# Designing a minibinder against a Nevskiaceae DUF4286 protein

The target is a DUF4286 family protein from Nevskiaceae, or possibly one domain of it. The site is mostly loop, flanked by parts of helices and the start of a strand.

Target sequence: MVRSLFLVLSDSTSPETDGEFNRWYSEQHLQDVSKVPGVISATRYRIEKGVTVLPGVNADRHAYVAIYEIEAKTTEELETFAAALRKGIDSGAVDISPTLDFQGVTGSLCVPITPRVTKEG

Starting binder, 71 residues: SERERIRREMNELAPVIIFGQNLVKRLREEIARAGPGSPAGKKYARAIAEINAILRKLLRRWFILRFKLSQ

In silico complex, binder last:
């Protein structure tokens, strides 16, 4: 089954805060967001900047990606998830670190538009 | 309008949050200079904890406002 995603692109405020940012995100924030109703799984990635995929195809400017699989596909279900996340932030259940570049972070709700395509072997 | 009030509050909060972040950075540099185990270093560490608690509240508010603006 292909799930919808909550896709978050982020940076720390500076090279000096990056270590604490990653500790907080990986050890606390992922757990906080994973407890929001509808979240199935969570994984973090560092965007690799040193490998060119194709000439003229640039990596996203953010340093990190958090990918949450969510059980929500319809607009209503996505709005319900968004409201639950907002409630978690408002109550303090989902912590926001001072090491987060708060003006640069982006979040997207993504719905699947294809089945899972695999290499059959 | 409501959107203009929200935008105004966010614009007022952002520089306060940034100022607090920079203050924490400066205090960490002072801890390194004084020694983390020194009386001054411990006092600065407590100040950092207090500032970070405030920053968490301001960031929470900022994101709630951001969400409202995006609806």
């Amino acid at each position: 089954m292909v799930r919808s995603l909550f896709l978050v692109l982020s940076d720390s405020t500076s090279p000096e805060t990056d270590g604490e940012f990653n500790r907080w995100y990986s050890e606390q924030h992922l757990q906080d967001v994973s407890k929001v109703p509808g979240v199935i799984s969570a994984t973090r990635y560092r965007i690799e900047k040193g490998v060119t995929v194709l000439p003229g195809v640039n990596a996203d400017r953010h340093a990190y990606v958090a990918i949450y699989e969510i059980e929500a596909k319809t607009t209503e279900e996505l709005e319900t998830f968004a409201a639950a996340l907002r409630k978690g932030i408002d109550s303090g259940a989902v912590d926001i670190s001072p090491t987060l570049d708060f003006q640069g972070v982006t979040g997207s709700l993504c719905v699947p538009i294809t089945p899972r395509v695999t290499k059959e072997g | 309008s409501e959107r203009e009030r929200i935008r105004r509050e966010m614009n007022e909060l952002a520089p306060v949050i940034i100022f607090g972040q920079n203050l924490v950075k400066r205090l960490r540099e002072e801890i390194a200079r004084a020694g983390p185990g020194s009386p001054a270093g411990k006092k600065y560490a407590r100040a950092i904890a207090e500032i970070n608690a405030i920053l968490r509240k301001l960031l929470r508010r900022w994101f709630i406002l951001r969400f409202k603006l995006s609806q």

The binder meets the site with two helices. From helix 1, A14, I17 and I18 gather around target F102. From helix 2, L55, L59, W62 and F63 cover the target loop running from I96 to V105, while R60, I64 and F67 face the target helix bearing R86, I89 and D90.

All structures and outcomes here come from computation, not from experiment. Each variant is compared with the baseline, meaning the best design so far, and its changes are kept only if it comes out ahead.

## Helix 2 along the target loop

For predicted binding, L55->I + R56->Y is strongly detrimental. I55 still rests against target P98. R56 has a salt bridge with target D95 and also contacts P98, whereas tyrosine hydrogen-bonds to D95 and leans on I96. Binder R60 picks up a hydrogen bond to the backbone of target D90. A neutral hydroxyl may be a poor substitute for the charge pair, although the change at 55 could contribute too.

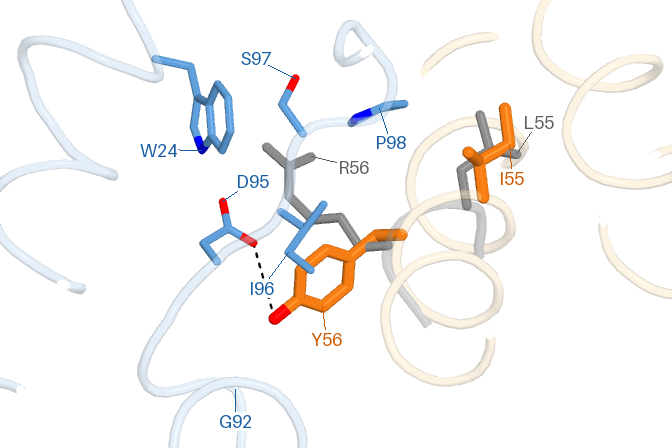
R56->Y and L55->I near target D95, I96 and P98, with old side chains in gray, new ones in orange and target residues in blue. Here and below, any dashes link polar atoms that lie close in one sampled model; the discussion ignores those that don't recur across predictions.

The computed binding call for L59->M + R60->Y + F63->Y is a large loss. In the baseline, L59 and F63 share a hydrophobic patch around target I96 and F102, and R60 lies along I89 and D90. The variant cannot be placed reliably, so its contacts are unknown. Pushing a tyrosine hydroxyl into that greasy patch is one possible problem.

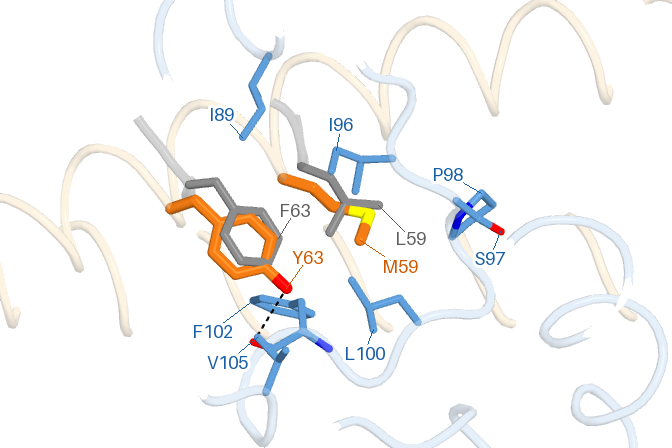
F63->Y and L59->M beside target I96, P98, L100, F102 and V105.

Against the baseline, L55->F + R56->F + F63->M is at a large predicted disadvantage. No dependable binding mode emerges. The changes remove the arginine that pairs with target D95, add bulk beside P98 and take away the ring that touches I96, L100, F102 and V105. Any of these could matter.

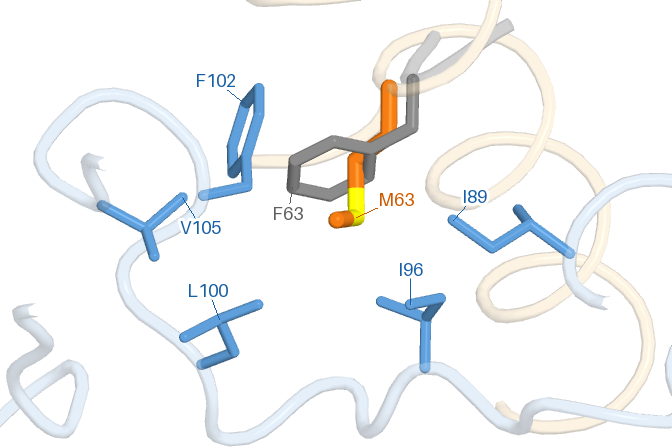
F63->M, with the variant laid onto the earlier pose, near target I96, L100, F102 and V105.

F63->N + F67->W is predicted to be very harmful to binding. The binder adopts a different pose, in which N63 hydrogen-bonds to the backbone of target E16, away from the hydrophobic patch. F67 lies against target R86, but W67 finds no lasting partner. A small polar amide is plausibly ill suited to the spot that F63 fills.

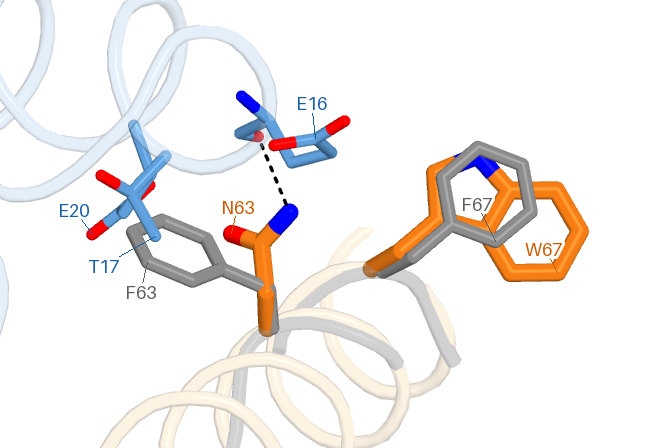
F63->N and F67->W, with the old binder laid onto the new pose, near target E16, T17 and E20.

The call for I17->V + R60->T + F63->M is essentially no change in predicted binding, so the baseline stays. The pose is different, though. Binder V17 contacts target P98 instead of F102, T60 loses the hold R60 has on I89 and D90, and M63 moves to target T17 and E20. A tie in another arrangement says little about whether the original interface tolerates these side chains.

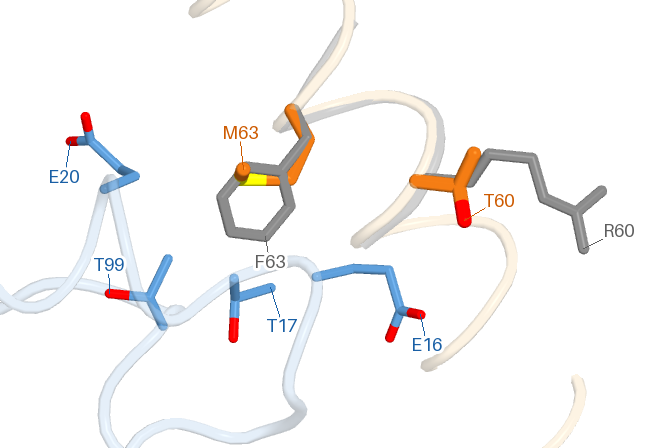
F63->M and R60->T, with the old binder laid onto the new pose, near target E16, T17, E20 and T99.

## Both helices around target P98 and F102

Comparing I17->F + Q21->P + F63->L with the baseline, modelled binding heavily favors the baseline. The variant's placement is uncertain. Both I17 and F63 normally touch target F102, and Q21 hydrogen-bonds to the backbone of P98. Proline cannot donate that bond and tends to kink helices, which makes it a reasonable suspect.

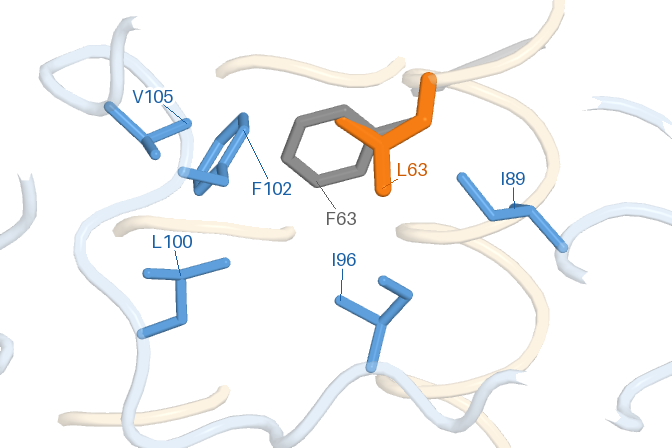
F63->L, with the variant laid onto the earlier pose, near target I96, L100, F102 and V105.

For expected binding, N52->I + L59->G + F67->L is severely detrimental, and no trustworthy pose is found. The original residues contact target P98 (N52), I96, P98 and F102 (L59), and R86 (F67). Glycine would leave a hole in the middle of the interface and loosen the helix, though its effect is not tested alone.

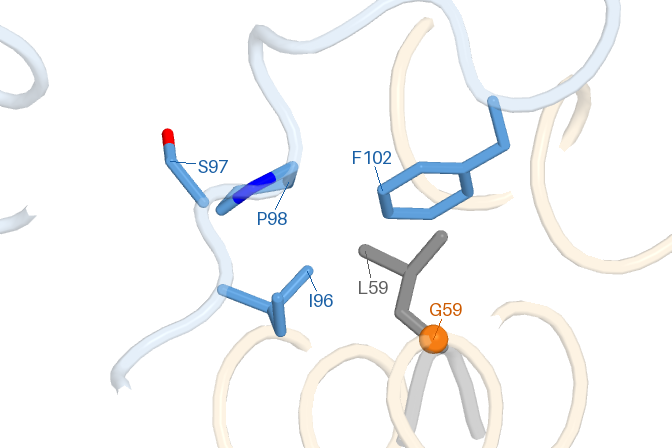
L59->G beside target I96, S97, P98 and F102.

The predicted result for R56->V + I64->L is a large loss. L64 keeps the contacts of I64 with target R86, I89 and D90, and binder R60 gains a hydrogen bond to the I89 backbone. V56, however, only grazes I96 and P98 and cannot pair with D95. The missing salt bridge is the likelier explanation.

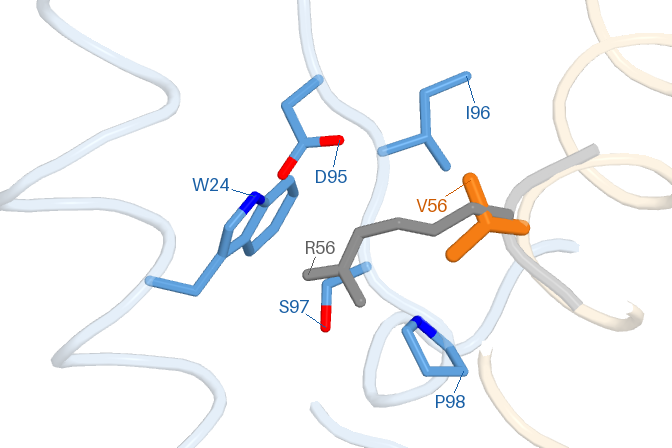
R56->V near target D95, I96, S97 and P98.

Set against A14->W + Q21->V + F67->W, the baseline has a wide advantage in computed binding. The variant has no convincing docked position. A14 already touches target F102, so tryptophan may not fit there. Valine also gives up the Q21 hydrogen bond to P98, and the ring facing R86 grows larger.

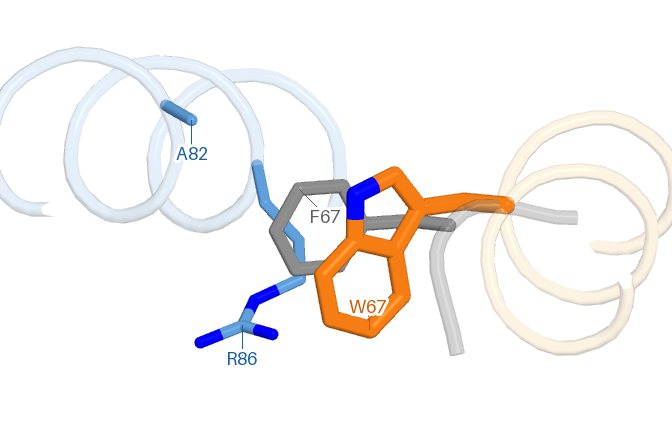
F67->W near target A82 and R86.

For predicted binding, I17->T + L55->D is highly unfavorable. Binder I17 and L55 cover target F102 and P98 respectively, and with both replaced the complex is not modelled reliably. These nonpolar target side chains offer nothing to a hydroxyl or a carboxylate, which would be costly to bury.

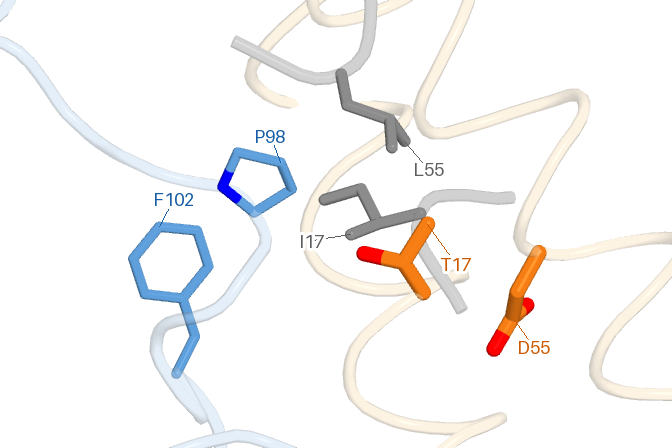
I17->T and L55->D beside target P98 and F102.

The modelled call for A14->N + L55->A + I64->A is a steep loss. N14 only brushes target F102 and Q103, where alanine sits against F102. A55 still reaches P98, but A64 keeps just a faint contact with D90, while isoleucine spans R86, I89 and D90. Thinner hydrophobic coverage probably accounts for the drop.

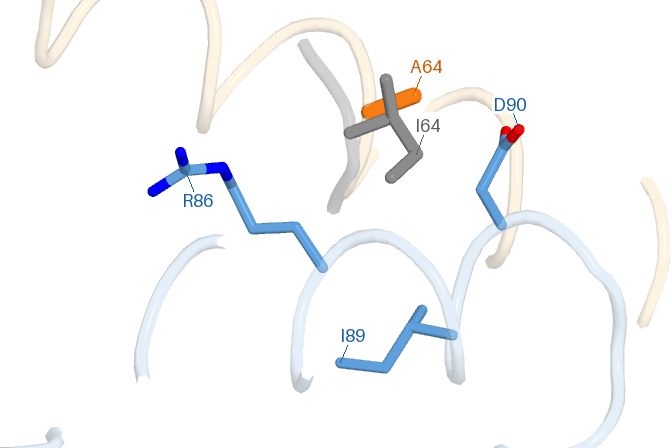
I64->A facing target R86, I89 and D90.

I18->M + L55->K trails the baseline by a wide margin in predicted binding. M18 skims target F102 and Q103 in place of the firmer I18 contact with F102. K55 stays against P98 and hydrogen-bonds to its backbone, while binder Q21 loses that same bond and contacts target T13. The bond has merely changed donors, perhaps at the price of looser packing and a partly buried charge.

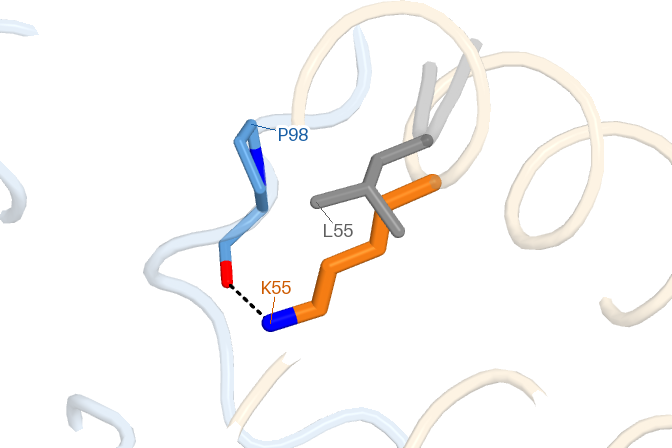
L55->K beside target P98.

## The edge near target T13 and T17

For predicted binding, K25->L + N52->L is beneficial, and this variant becomes the baseline. K25 only grazes target E16, and L25 lightly touches S14, E16 and T17. L52 contacts P98, as N52 does. These small differences do not clearly explain the gain. Leucine favors helices and may suit the proline ring better than an amide does, but neither change can be credited alone.

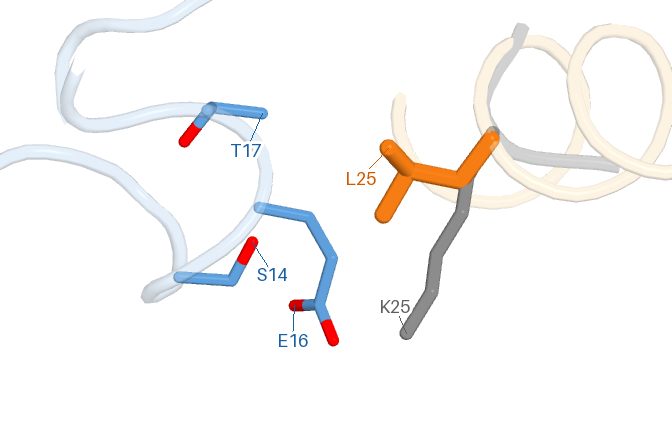
K25->L near target S14, E16 and T17.

The computed call for R7->Q + N11->D + Q21->W is a gain, and all three changes carry forward. Positions 7 and 11 have no persistent target contact before or after. W21 gives up the glutamine's bond to the P98 backbone, hydrogen-bonds to target T13 and lies against T13, T17, P98 and T99. An indole suits such a spot because it combines a broad face with a donor NH.

Elsewhere, binder L25 settles onto target T17, R28 forms a salt bridge with E20 and R60 reaches G92, while L52 and R56 ease off P98. W21 is the likeliest source of the gain, although the other two changes shift the binder's charge and may contribute.

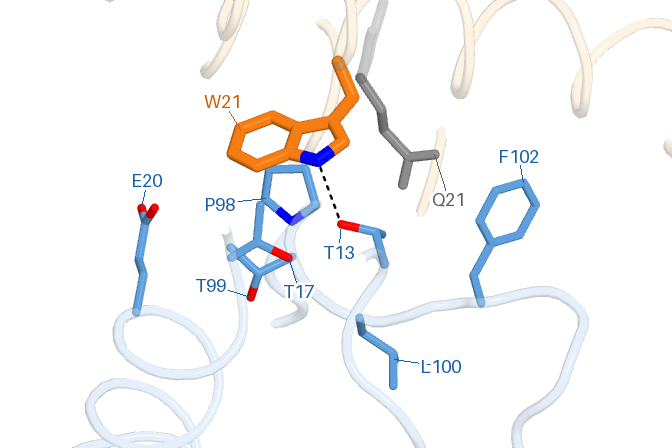
Q21->W among target T13, T17, E20, P98, T99, L100 and F102.

## Charge pairs and aromatic contacts across the site

R56->T + F63->R versus this baseline leaves the baseline far ahead in predicted binding. The variant's pose is unresolved. Threonine cannot reproduce the salt bridge with target D95, and arginine would put a charge where F63 meets I96, L100, F102 and V105. Both look like poor chemical matches.

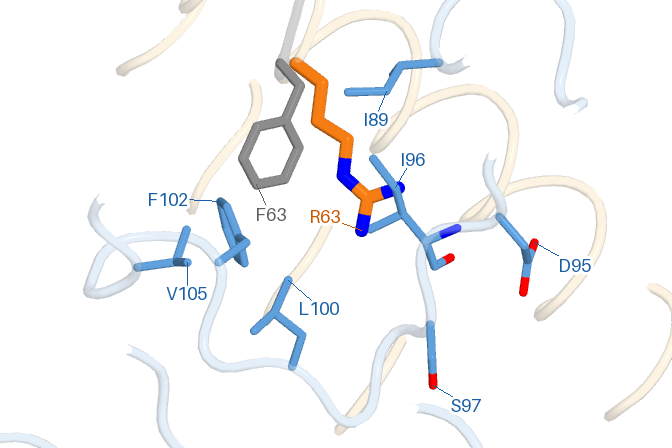
F63->R, with the variant laid onto the earlier pose, near target D95, I96, L100, F102 and V105.

L55->F + F67->Y is computed to be very detrimental to binding. The pose shifts, and neither new ring keeps a stable contact, whereas L55 touches target P98 and F67 touches R86 and I89. Binder W21 leaves T13 for S97 and a hydrogen bond to the L100 backbone, V24 meets P98, and A14 comes off F102. The larger side chains may not fit the original arrangement.

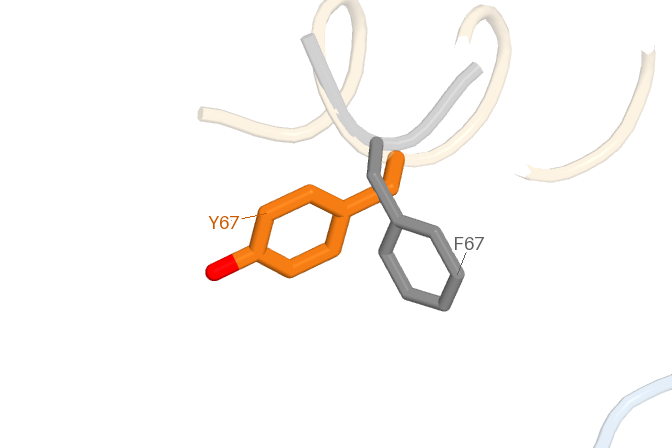
F67->Y, with the old binder laid onto the new pose and no target residue close enough to draw.

The predicted binding call for A14->T + R56->V is a major loss, with no well-defined pose. Threonine adds a branched, polar group where alanine meets target F102, and valine again removes the charge pair with D95. Every variant replacing R56 does badly in the predictions, though always alongside other changes.

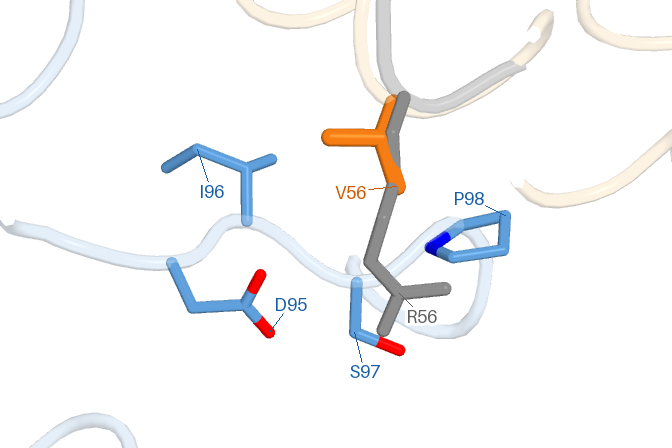
R56->V beside target D95, I96, S97 and P98.

Between R28->H + L52->A and the baseline, expected binding strongly favors the baseline. The variant cannot be docked with any certainty. L52 has only a glancing contact with target P98 at this stage, while R28 pairs with E20. Histidine is shorter and mostly neutral, so losing that pair may matter, as might the smaller side chain at 52.

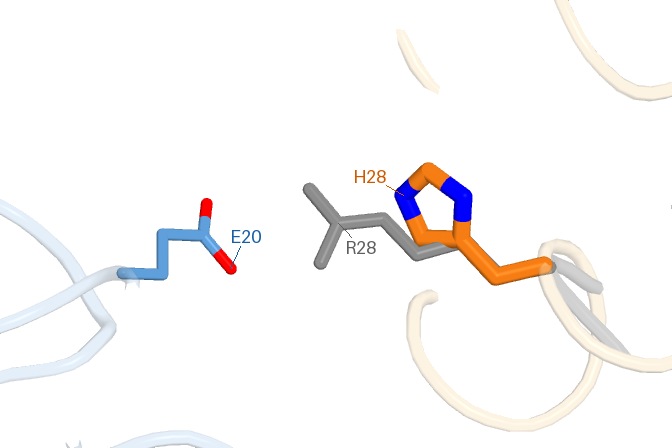
R28->H, with the variant laid onto the earlier pose, near target E20.

For modelled binding, W21->Q + W62->Y + F67->Q is strongly detrimental. Q21 regains its bond to the target P98 backbone but gives up the tryptophan's wide footprint, and binder L25 lifts off T17. Y62 keeps F102 but loses Q103, and Q67 keeps R86 but loses I89. Renewed contacts of L52 and R56 with P98, and of I64 with I89, apparently do not make up for the lost aromatic surface.

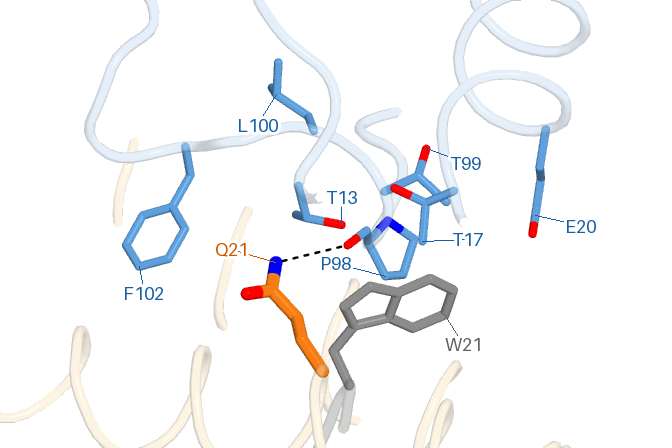
W21->Q among target T13, T17, E20, P98, T99, L100 and F102.

## What this target wants from a binder

The best design carries R7->Q + N11->D + Q21->W + K25->L + N52->L. Its predicted binding is far better than that of the start, and its interface is modelled with confidence.

Final sequence: SERERIQREMDELAPVIIFGWNLVLRLREEIARAGPGSPAGKKYARAIAEILAILRKLLRRWFILRFKLSQ

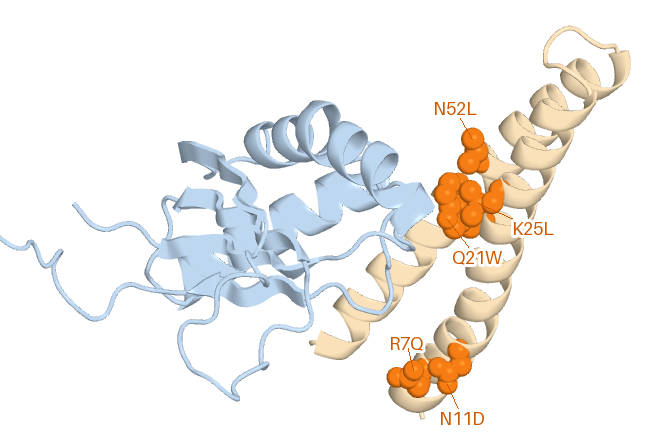
The final complex, with the target in pale blue, the binder in pale orange and side chains that differ from the start as orange spheres.

Since the changes come in groups, preferences at single positions are inferences. The predictions favor a close-fitting hydrophobic center: small A14 with I17 and I18 around target F102, L55 on P98, and L59 and F63 over the I96 and F102 patch, with W62 alongside. Binder R66, which no variant alters, adds hydrogen bonds to the backbone of target F102 and V105.

Around that center, they favor tryptophan at 21 to span target T13, T17, P98 and T99, leucines at 25 and 52, and arginines at 56 and 28 to pair with target D95 and E20. Toward the target helix carrying R86, I89 and D90, they favor keeping R60, I64 and F67.

The predictions argue against polar or charged groups in the hydrophobic center, larger side chains at 14, 55 or 67, proline or glycine in the contacting helices, and giving up either salt bridge.